Designing a nanobody against a Uma2 family endonuclease

Our target is a Uma2 family endonuclease from a Gemmatimonadaceae bacterium, possibly just one domain of the protein.

Here is its sequence: MAMPAPTTWTRDHVLDLMEHSPTHWPRYELVDGELLVTPAPRLAHQHAHSVLLGLIIGYVNAHRIGLAMSAPGDISLDGKSLLQPDIFVVPWISGRRPRDWEDVKSLLLVVEVLSPSTRQLDRGLRKRFYQRHGVPEFWTVDLDSQIVERSRPVDRSPEVVRDEILWQPEASIPALRIDLRALFLEVLGPDSPDSAQ

The site lies mostly near the N terminus. It takes in a loop carrying W9, a helix with H13, D16 and L17, a loop from E19 to P26, and strand residues Y28, L35 and V37, along with P39, A40 and the distant loop residue R119.

We start from this nanobody, numbered sequentially rather than by an antibody scheme: QVQLVESGGGLVQAGASLRLSCAASGSISTYRGPIMGWYRQAPGKQRELVAAIISRSGSTNYADSVKGRFTISRDRAKNMVYLQMNSLKPEDTAVYYCNFLLWNEYEVGTSWGQGTQVTVSS

In silico complex, binder last:
Amino acid sequence: MAMPAPTTWTRDHVLDLMEHSPTHWPRYELVDGELLVTPAPRLAHQHAHSVLLGLIIGYVNAHRIGLAMSAPGDISLDGKSLLQPDIFVVPWISGRRPRDWEDVKSLLLVVEVLSPSTRQLDRGLRKRFYQRHGVPEFWTVDLDSQIVERSRPVDRSPEVVRDEILWQPEASIPALRIDLRALFLEVLGPDSPDSAQ
Amino acid sequence: QVQLVESGGGLVQAGASLRLSCAASGSISTYRGPIMGWYRQAPGKQRELVAAIISRSGSTNYADSVKGRFTISRDRAKNMVYLQMNSLKPEDTAVYYCNFLLWNEYEVGTSWGQGTQVTVSS
């Protein structure tokens, strides 16, 4: 769960927090001056993350689309913010990868994997940020509800997807097809008492 | 669980000074990085930030309306945060609340005090 800070902070404040963190967690992000602190993920979150990252990496590499990676990374898009998306795809520019984080000016896809405790908090803030900066595809994977919410820059509300999500960053290549039913079954197992309702 | 208790409020005239204190107790040692802050709420208004400090680094942030007049500080060893309020104005009249944002690798949470009244008469 990300907890927004009570005040407007700068990149230097957040980088100092990261420097003094003994591990990767909690994760710190700065979005429109608000500090978001996200605790370490549970096993199901990490499992879903790993499956999705593997599928996206395979597709991106096979079609030479760009670089698919996971946090940590210094994703800014506006020079002031600092985001740490779970999974993101950086496009190649003129056939070349960016030299370092300051050269990352756009993203083709961002995926956030939500846990039950974080379901409500950051969809509005991060979603609005990525939409405003023209990220074509922003996905939140809700393990509790077993859905994916897909947002594109023009969407007023997310598209809710349950069975399959398609990603086609270039019309000339086949879409990546992700079977969401299979994903949720793998990471959550057969229907649990909590999900039977 | 972390409990916060504010003190130091009162009734003063415009131009005076007050110092608020906030004492934290409970399971603080299990957390690595409080951001500590002061908020205020005047009657009929939303609670607003006054000042915040990152305990580990000492970095501070202030609302525009209090810059130059208020100073936040902390004592890490005693788990205390302070707000020195100088050149008080009637507009500073509010209930002042201490807030800690607390986290470790696996948990993020907040604590609020009960509040202390500051009244500035003209």

Its CDR1 and CDR2 gather around target W9, while CDR3 puts W103 against target L17, P26, Y28 and V37. Every structure and outcome you'll meet is a model's prediction, plausible but untested by experiment. We compare each mutant with the parent, meaning the best design so far.

We begin in CDR3, where E105S/Y106N/V108T is predicted to decrease affinity for the target. In the parent, E105 hydrogen-bonds to target T23, lies against W25 and pairs backbones with A40. Y106 rests on target A40, and V108 on V37 and P39. The mutant has no reliable placement. Shorter or more polar side chains probably serve this surface poorly, though we can't single one out.

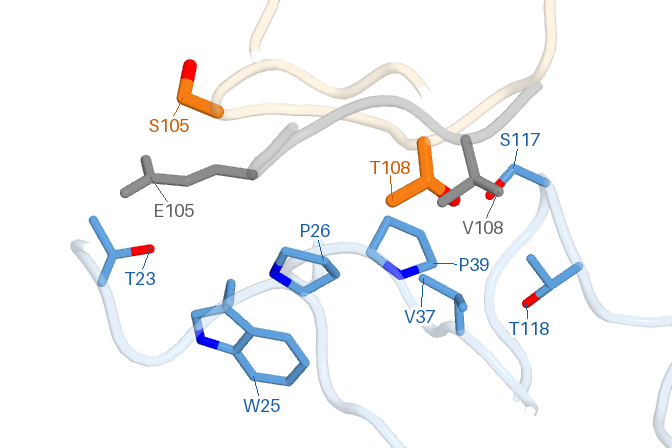
V108T and E105S near target T23, W25, V37 and P39, with old side chains gray, new ones orange and target residues blue. The close-ups each come from a single predicted structure, whose polar contacts are dashed; the description keeps to bonds found in a majority of the models.

In CDR2, A52S/R56N against the parent: predicted advantage to the parent. A52 had touched target W9, and R56 had leaned on target H20. Again the model cannot settle on a pose. A hydroxyl beside the tryptophan could be unwelcome, or asparagine could be too short to reach the histidine.

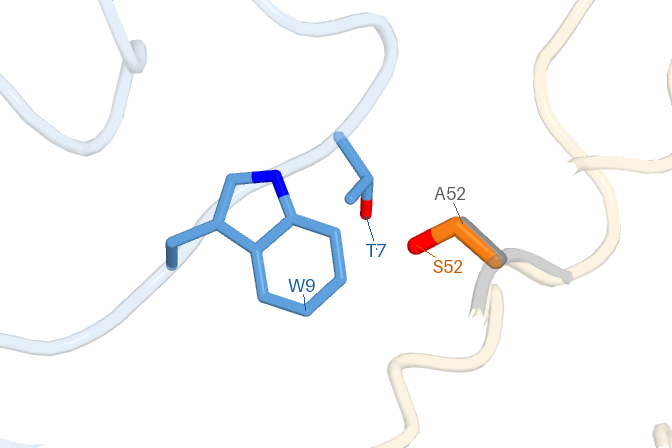
A52S beside target T7 and W9, with the mutant laid onto the parent's pose.

All told, the CDR1 mutant R32T is expected to bind more strongly. The arginine lay against target P22, whereas the threonine makes no lasting contact, so the contacts don't explain the gain. R32T goes forward in our new parent.

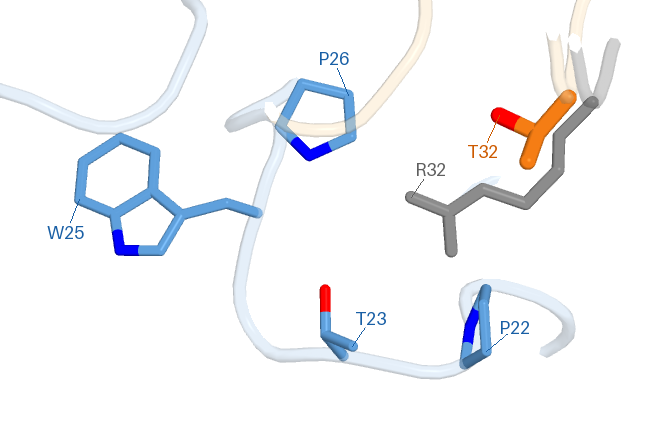
R32T near target P22, T23, W25 and P26.

W103F/N104G is predicted to bind about as well as the parent. The tryptophan touches target P26, Y28 and V37 and hydrogen-bonds to Y28. Phenylalanine, smaller and with no donor, keeps only P26, and glycine gives up N104's faint contact with that proline. The binder shifts, bringing I35 to target L17 and I54 and S57 to target D16, which may offset the losses. We keep the parent.

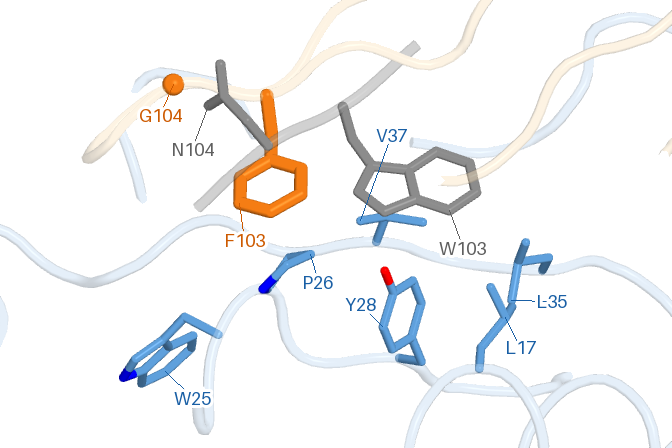
W103F and N104G with target L17, P26, Y28 and V37.

Think of A52Y as a predicted downgrade. Alanine touched only target W9, while tyrosine also reaches H13 and L17 and hydrogen-bonds to D16 and the H13 backbone. But the pose moves, and binder I35 and I54 both leave W9, although I35 finds other partners. The large ring seems to make its contacts at its neighbours' expense.

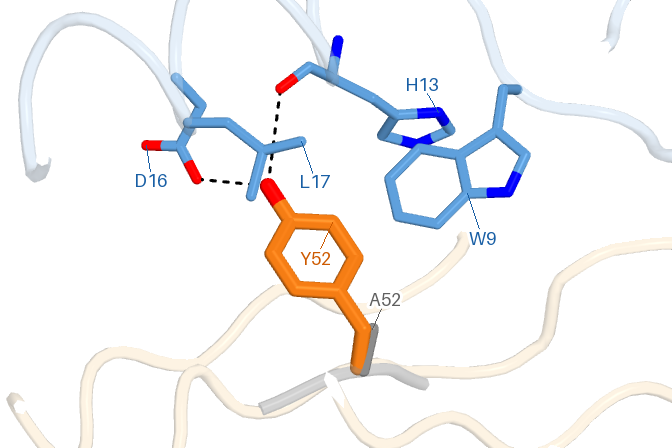
A52Y with target W9, H13, D16 and L17, the old binder laid onto the new pose.

Across CDR1 and CDR2, G33R/S59T/N61L sharply lowers the predicted affinity. G33 had no stable partner, S59 touched target H13, and N61 lay against target T8 and W9, hydrogen-bonding to the T8 backbone. Leucine cannot make that bond, but with no dependable pose for the mutant, we can't assign the blame.

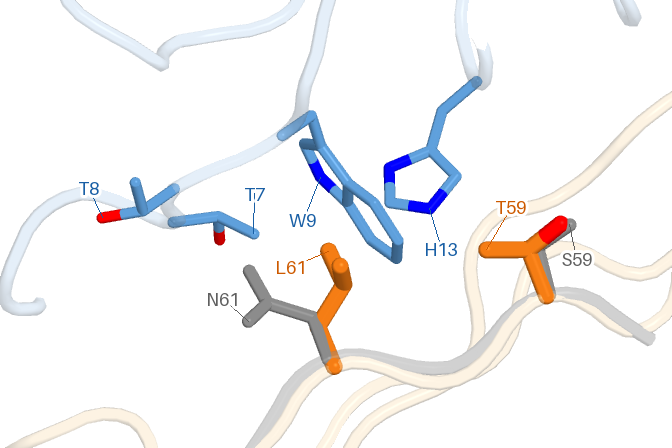
N61L and S59T near target T7, T8, W9 and H13, with the mutant laid onto the parent's pose.

Set T60Y/L101F against the parent, and the predicted advantage goes to the parent. In CDR2, T60 grazed target W9 and H13, and tyrosine holds neither. In CDR3, L101 grazed target L35 and R119, and phenylalanine settles on V37. Meanwhile binder I35 loses target L35, and N61 loses W9, which may outweigh the new contact.

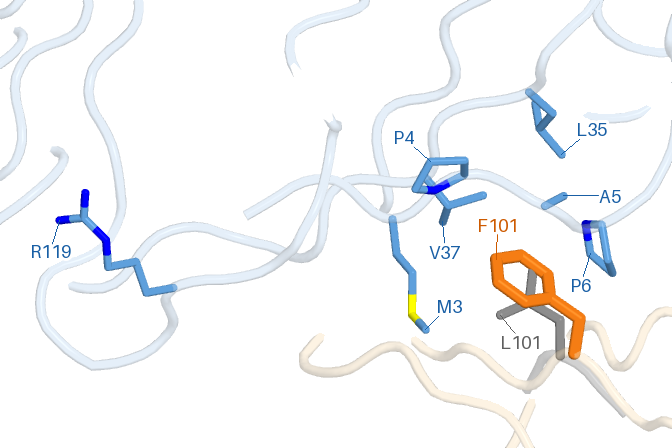
L101F with target L35, V37 and R119.

On balance, I53Y/N104S is modelled as binding more weakly. Binder I53 only brushed target W9, and N104 only brushed P26. Neither replacement engages the target. Yet the pose shifts, and despite new contacts elsewhere, W103 loses its hydrogen bond to target Y28 and E105 its packing with T23. Peripheral residues may help position the central ones.

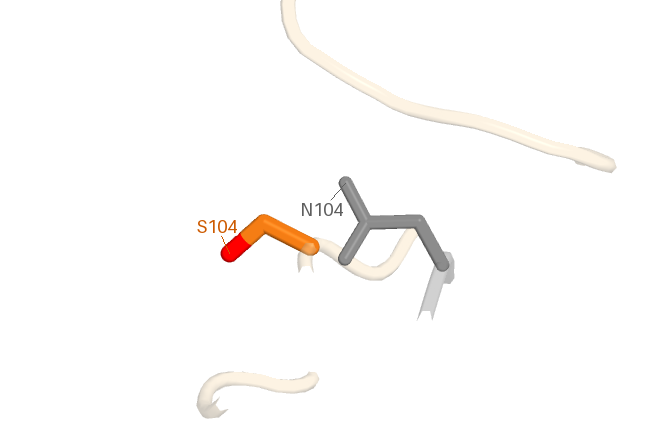
N104S, with no target residue near enough to draw.

N61L/Y106F/T110D is predicted to bind far less avidly than the parent. It removes N61's hydrogen bond to target T8 and alters two light CDR3 contacts, Y106 with target P39 and A40, and T110 with target R119. No trustworthy pose emerges, so the cause stays open.

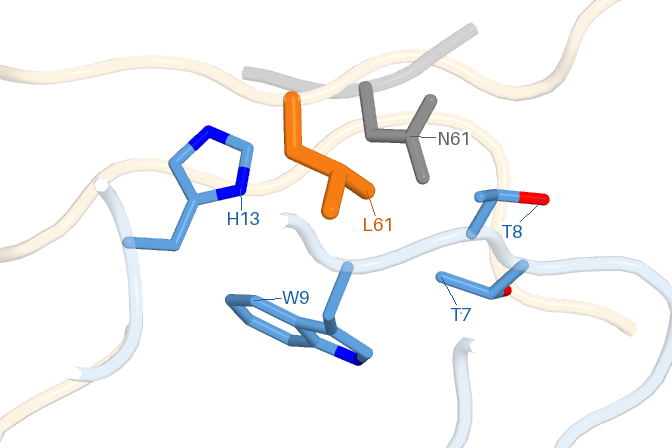
N61L near target T7, T8, W9 and H13.

Count I53L/R56G as a downgrade to predicted binding. Leucine drops the slight contact with target W9, and glycine has no side chain to lay against H20. The binder repositions: L101 gains target L35 and V37, but I54 leaves W9 and N61 loses its bond to T8. A more flexible CDR2 might be responsible.

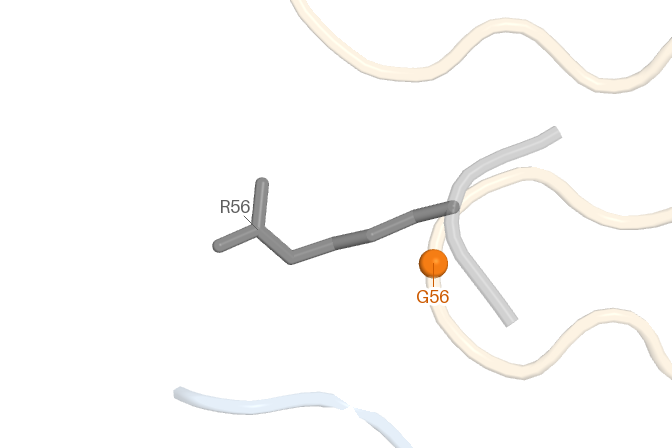
R56G, with the old binder laid onto the new pose and no target residue close enough to show.

On its own, Y106F leaves the predicted affinity about the same. Tyrosine skims target P39 and A40, and phenylalanine still skims P39. The hydroxyl appears dispensable, and the parent stays.

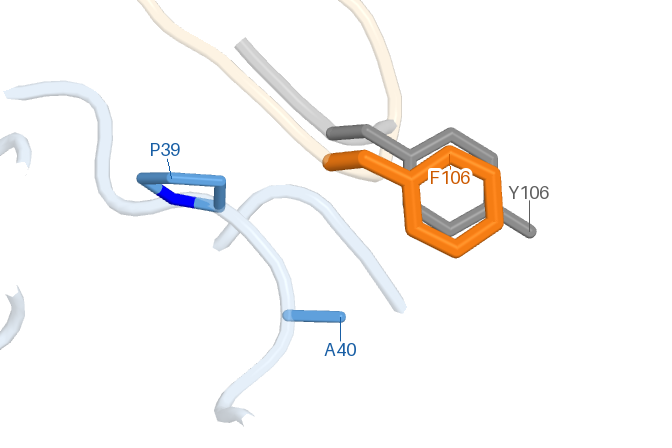
Y106F beside target P39 and A40.

N61L/L101R/T110D versus the parent: predicted advantage to the mutant. Leucine gives up the hydrogen bond to target T8 but spreads across T7, T8, W9 and H13. R101 turns a marginal contact into a hydrogen bond with the target L35 backbone, despite the nearby positive charge of target R119. D110, like the threonine, only grazes R119. In CDR2, S57 and S59 now hydrogen-bond to target D16, and the T60 backbone to H13, although binder I35 loses target L35.

Notice that N61L/T110D fared very badly alongside Y106F. That suggests R101 matters in this combination, though we haven't seen it alone. All three edits go forward.

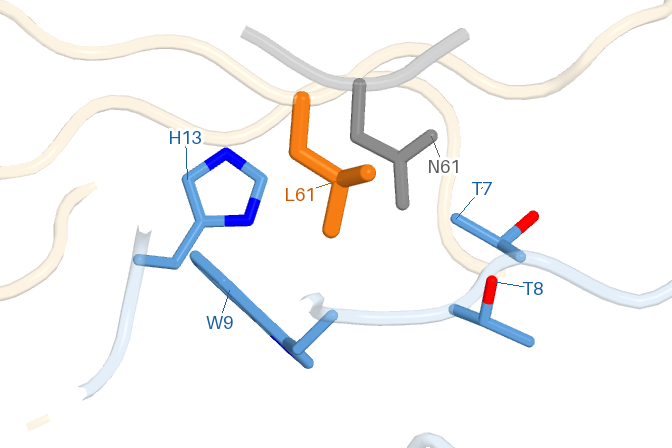
N61L against target T7, T8, W9 and H13.

Back in CDR1, G33R/P34I is, all told, expected to bind far more strongly. Neither old residue held the target. R33 now lies along target L17 and hydrogen-bonds to the backbones of L17 and E19, where the helix gives way to a loop. Exposed carbonyls at a helix end are natural partners for arginine. I34 makes no lasting contact, but replacing proline may let the loop present R33. Since G33R did poorly in different company, the credit belongs to the pair, and both join the parent.

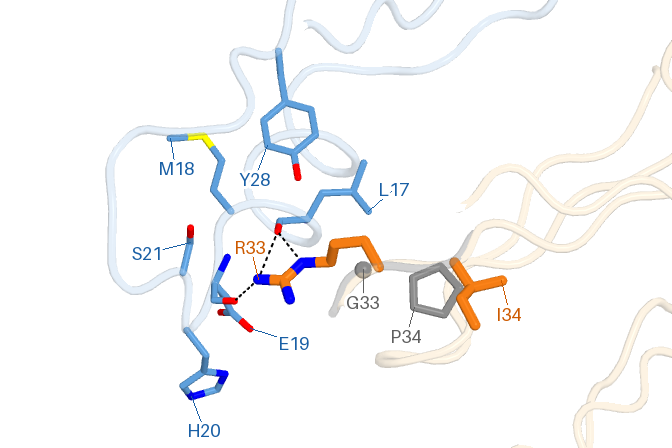
G33R and P34I near target L17, M18, E19 and H20.

S57R/D110Y is predicted to bind much less avidly than this parent. Y110 goes beyond the aspartate's glancing contact, lying against target R119 and hydrogen-bonding to it. But R57 loses the serine's bond to target D16, despite having the complementary charge. Binder R33 also loses its bonds to target L17 and E19, and A52 leaves W9. The gain at the edge apparently cannot cover those losses.

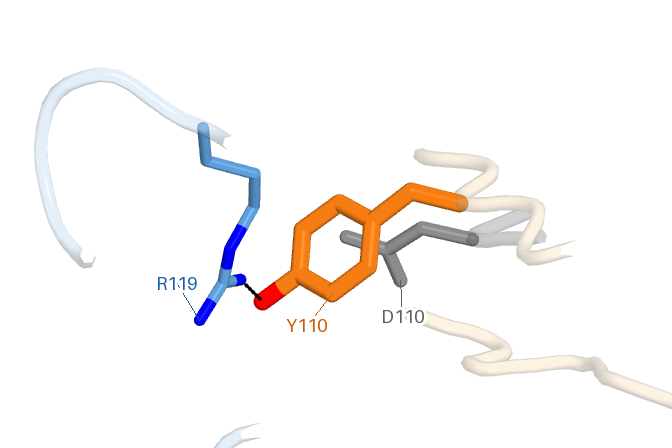
D110Y beside target R119.

Think of R56Y/L61M/D110W as a step down in predicted binding. Y56 keeps the contact with target H20 and adds L17 and a hydrogen bond to D16. M61 touches target T8 and W9 just as leucine does, and W110 rests more fully on R119. However, binder R33 trades its bonds to target L17 and E19 for the H20 backbone, and I54 leaves H13. Displacing R33 may be the cost.

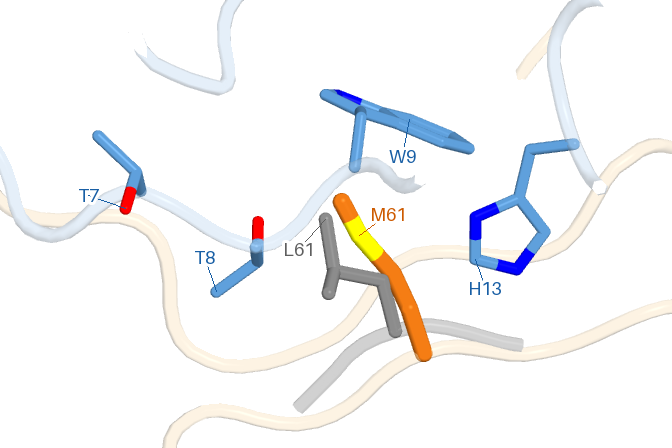
L61M with target T7, T8, W9 and H13.

Within CDR2, S57K greatly decreases the predicted affinity. Lysine loses the bond to target D16, and again R33 lets go of the target L17 and E19 backbones and A52 leaves W9. This single edit reproduces the losses seen with S57R/D110Y, suggesting that a long, positive side chain does not fit where serine's short hydroxyl does.

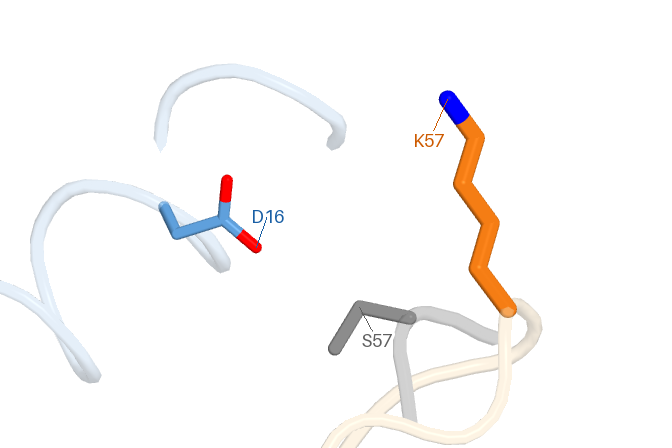
S57K beside target D16.

The best design overall carries R32T/G33R/P34I/N61L/L101R/T110D. It has a confidently modelled interface and is predicted to bind far better than the start.

Its sequence is: QVQLVESGGGLVQAGASLRLSCAASGSISTYTRIIMGWYRQAPGKQRELVAAIISRSGSTLYADSVKGRFTISRDRAKNMVYLQMNSLKPEDTAVYYCNFRLWNEYEVGDSWGQGTQVTVSS

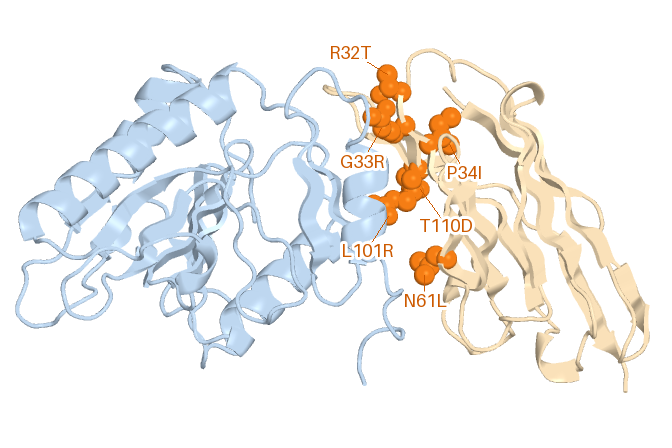
The final complex, with the target pale blue, the binder pale orange and side chains that differ from the start as orange spheres.

So what does this target want? The predictions favor nonpolar side chains around target W9: binder I35, I54, a small A52, and L61 when accompanied by R101 and D110. At the target's helix, they favor short hydroxyls at binder 57 and 59 for D16, and R33, paired with I34, for the backbone of L17 and E19. Binder R56 covers target H20, and no mutant replacing it comes out ahead.

In CDR3, the predictions favor an aromatic at 103 and at 106, where phenylalanine does about as well in the mutants tried. They also support keeping E105 for target T23 and W25, V108 for V37 and P39, and R101 for the L35 backbone. They argue against bulk at binder 52, long positive side chains at 57, and shorter or more polar residues across 105, 106 and 108 together. Above all, they disfavor extra contacts that come at the price of the binder's hold on target W9 and the end of the neighbouring helix.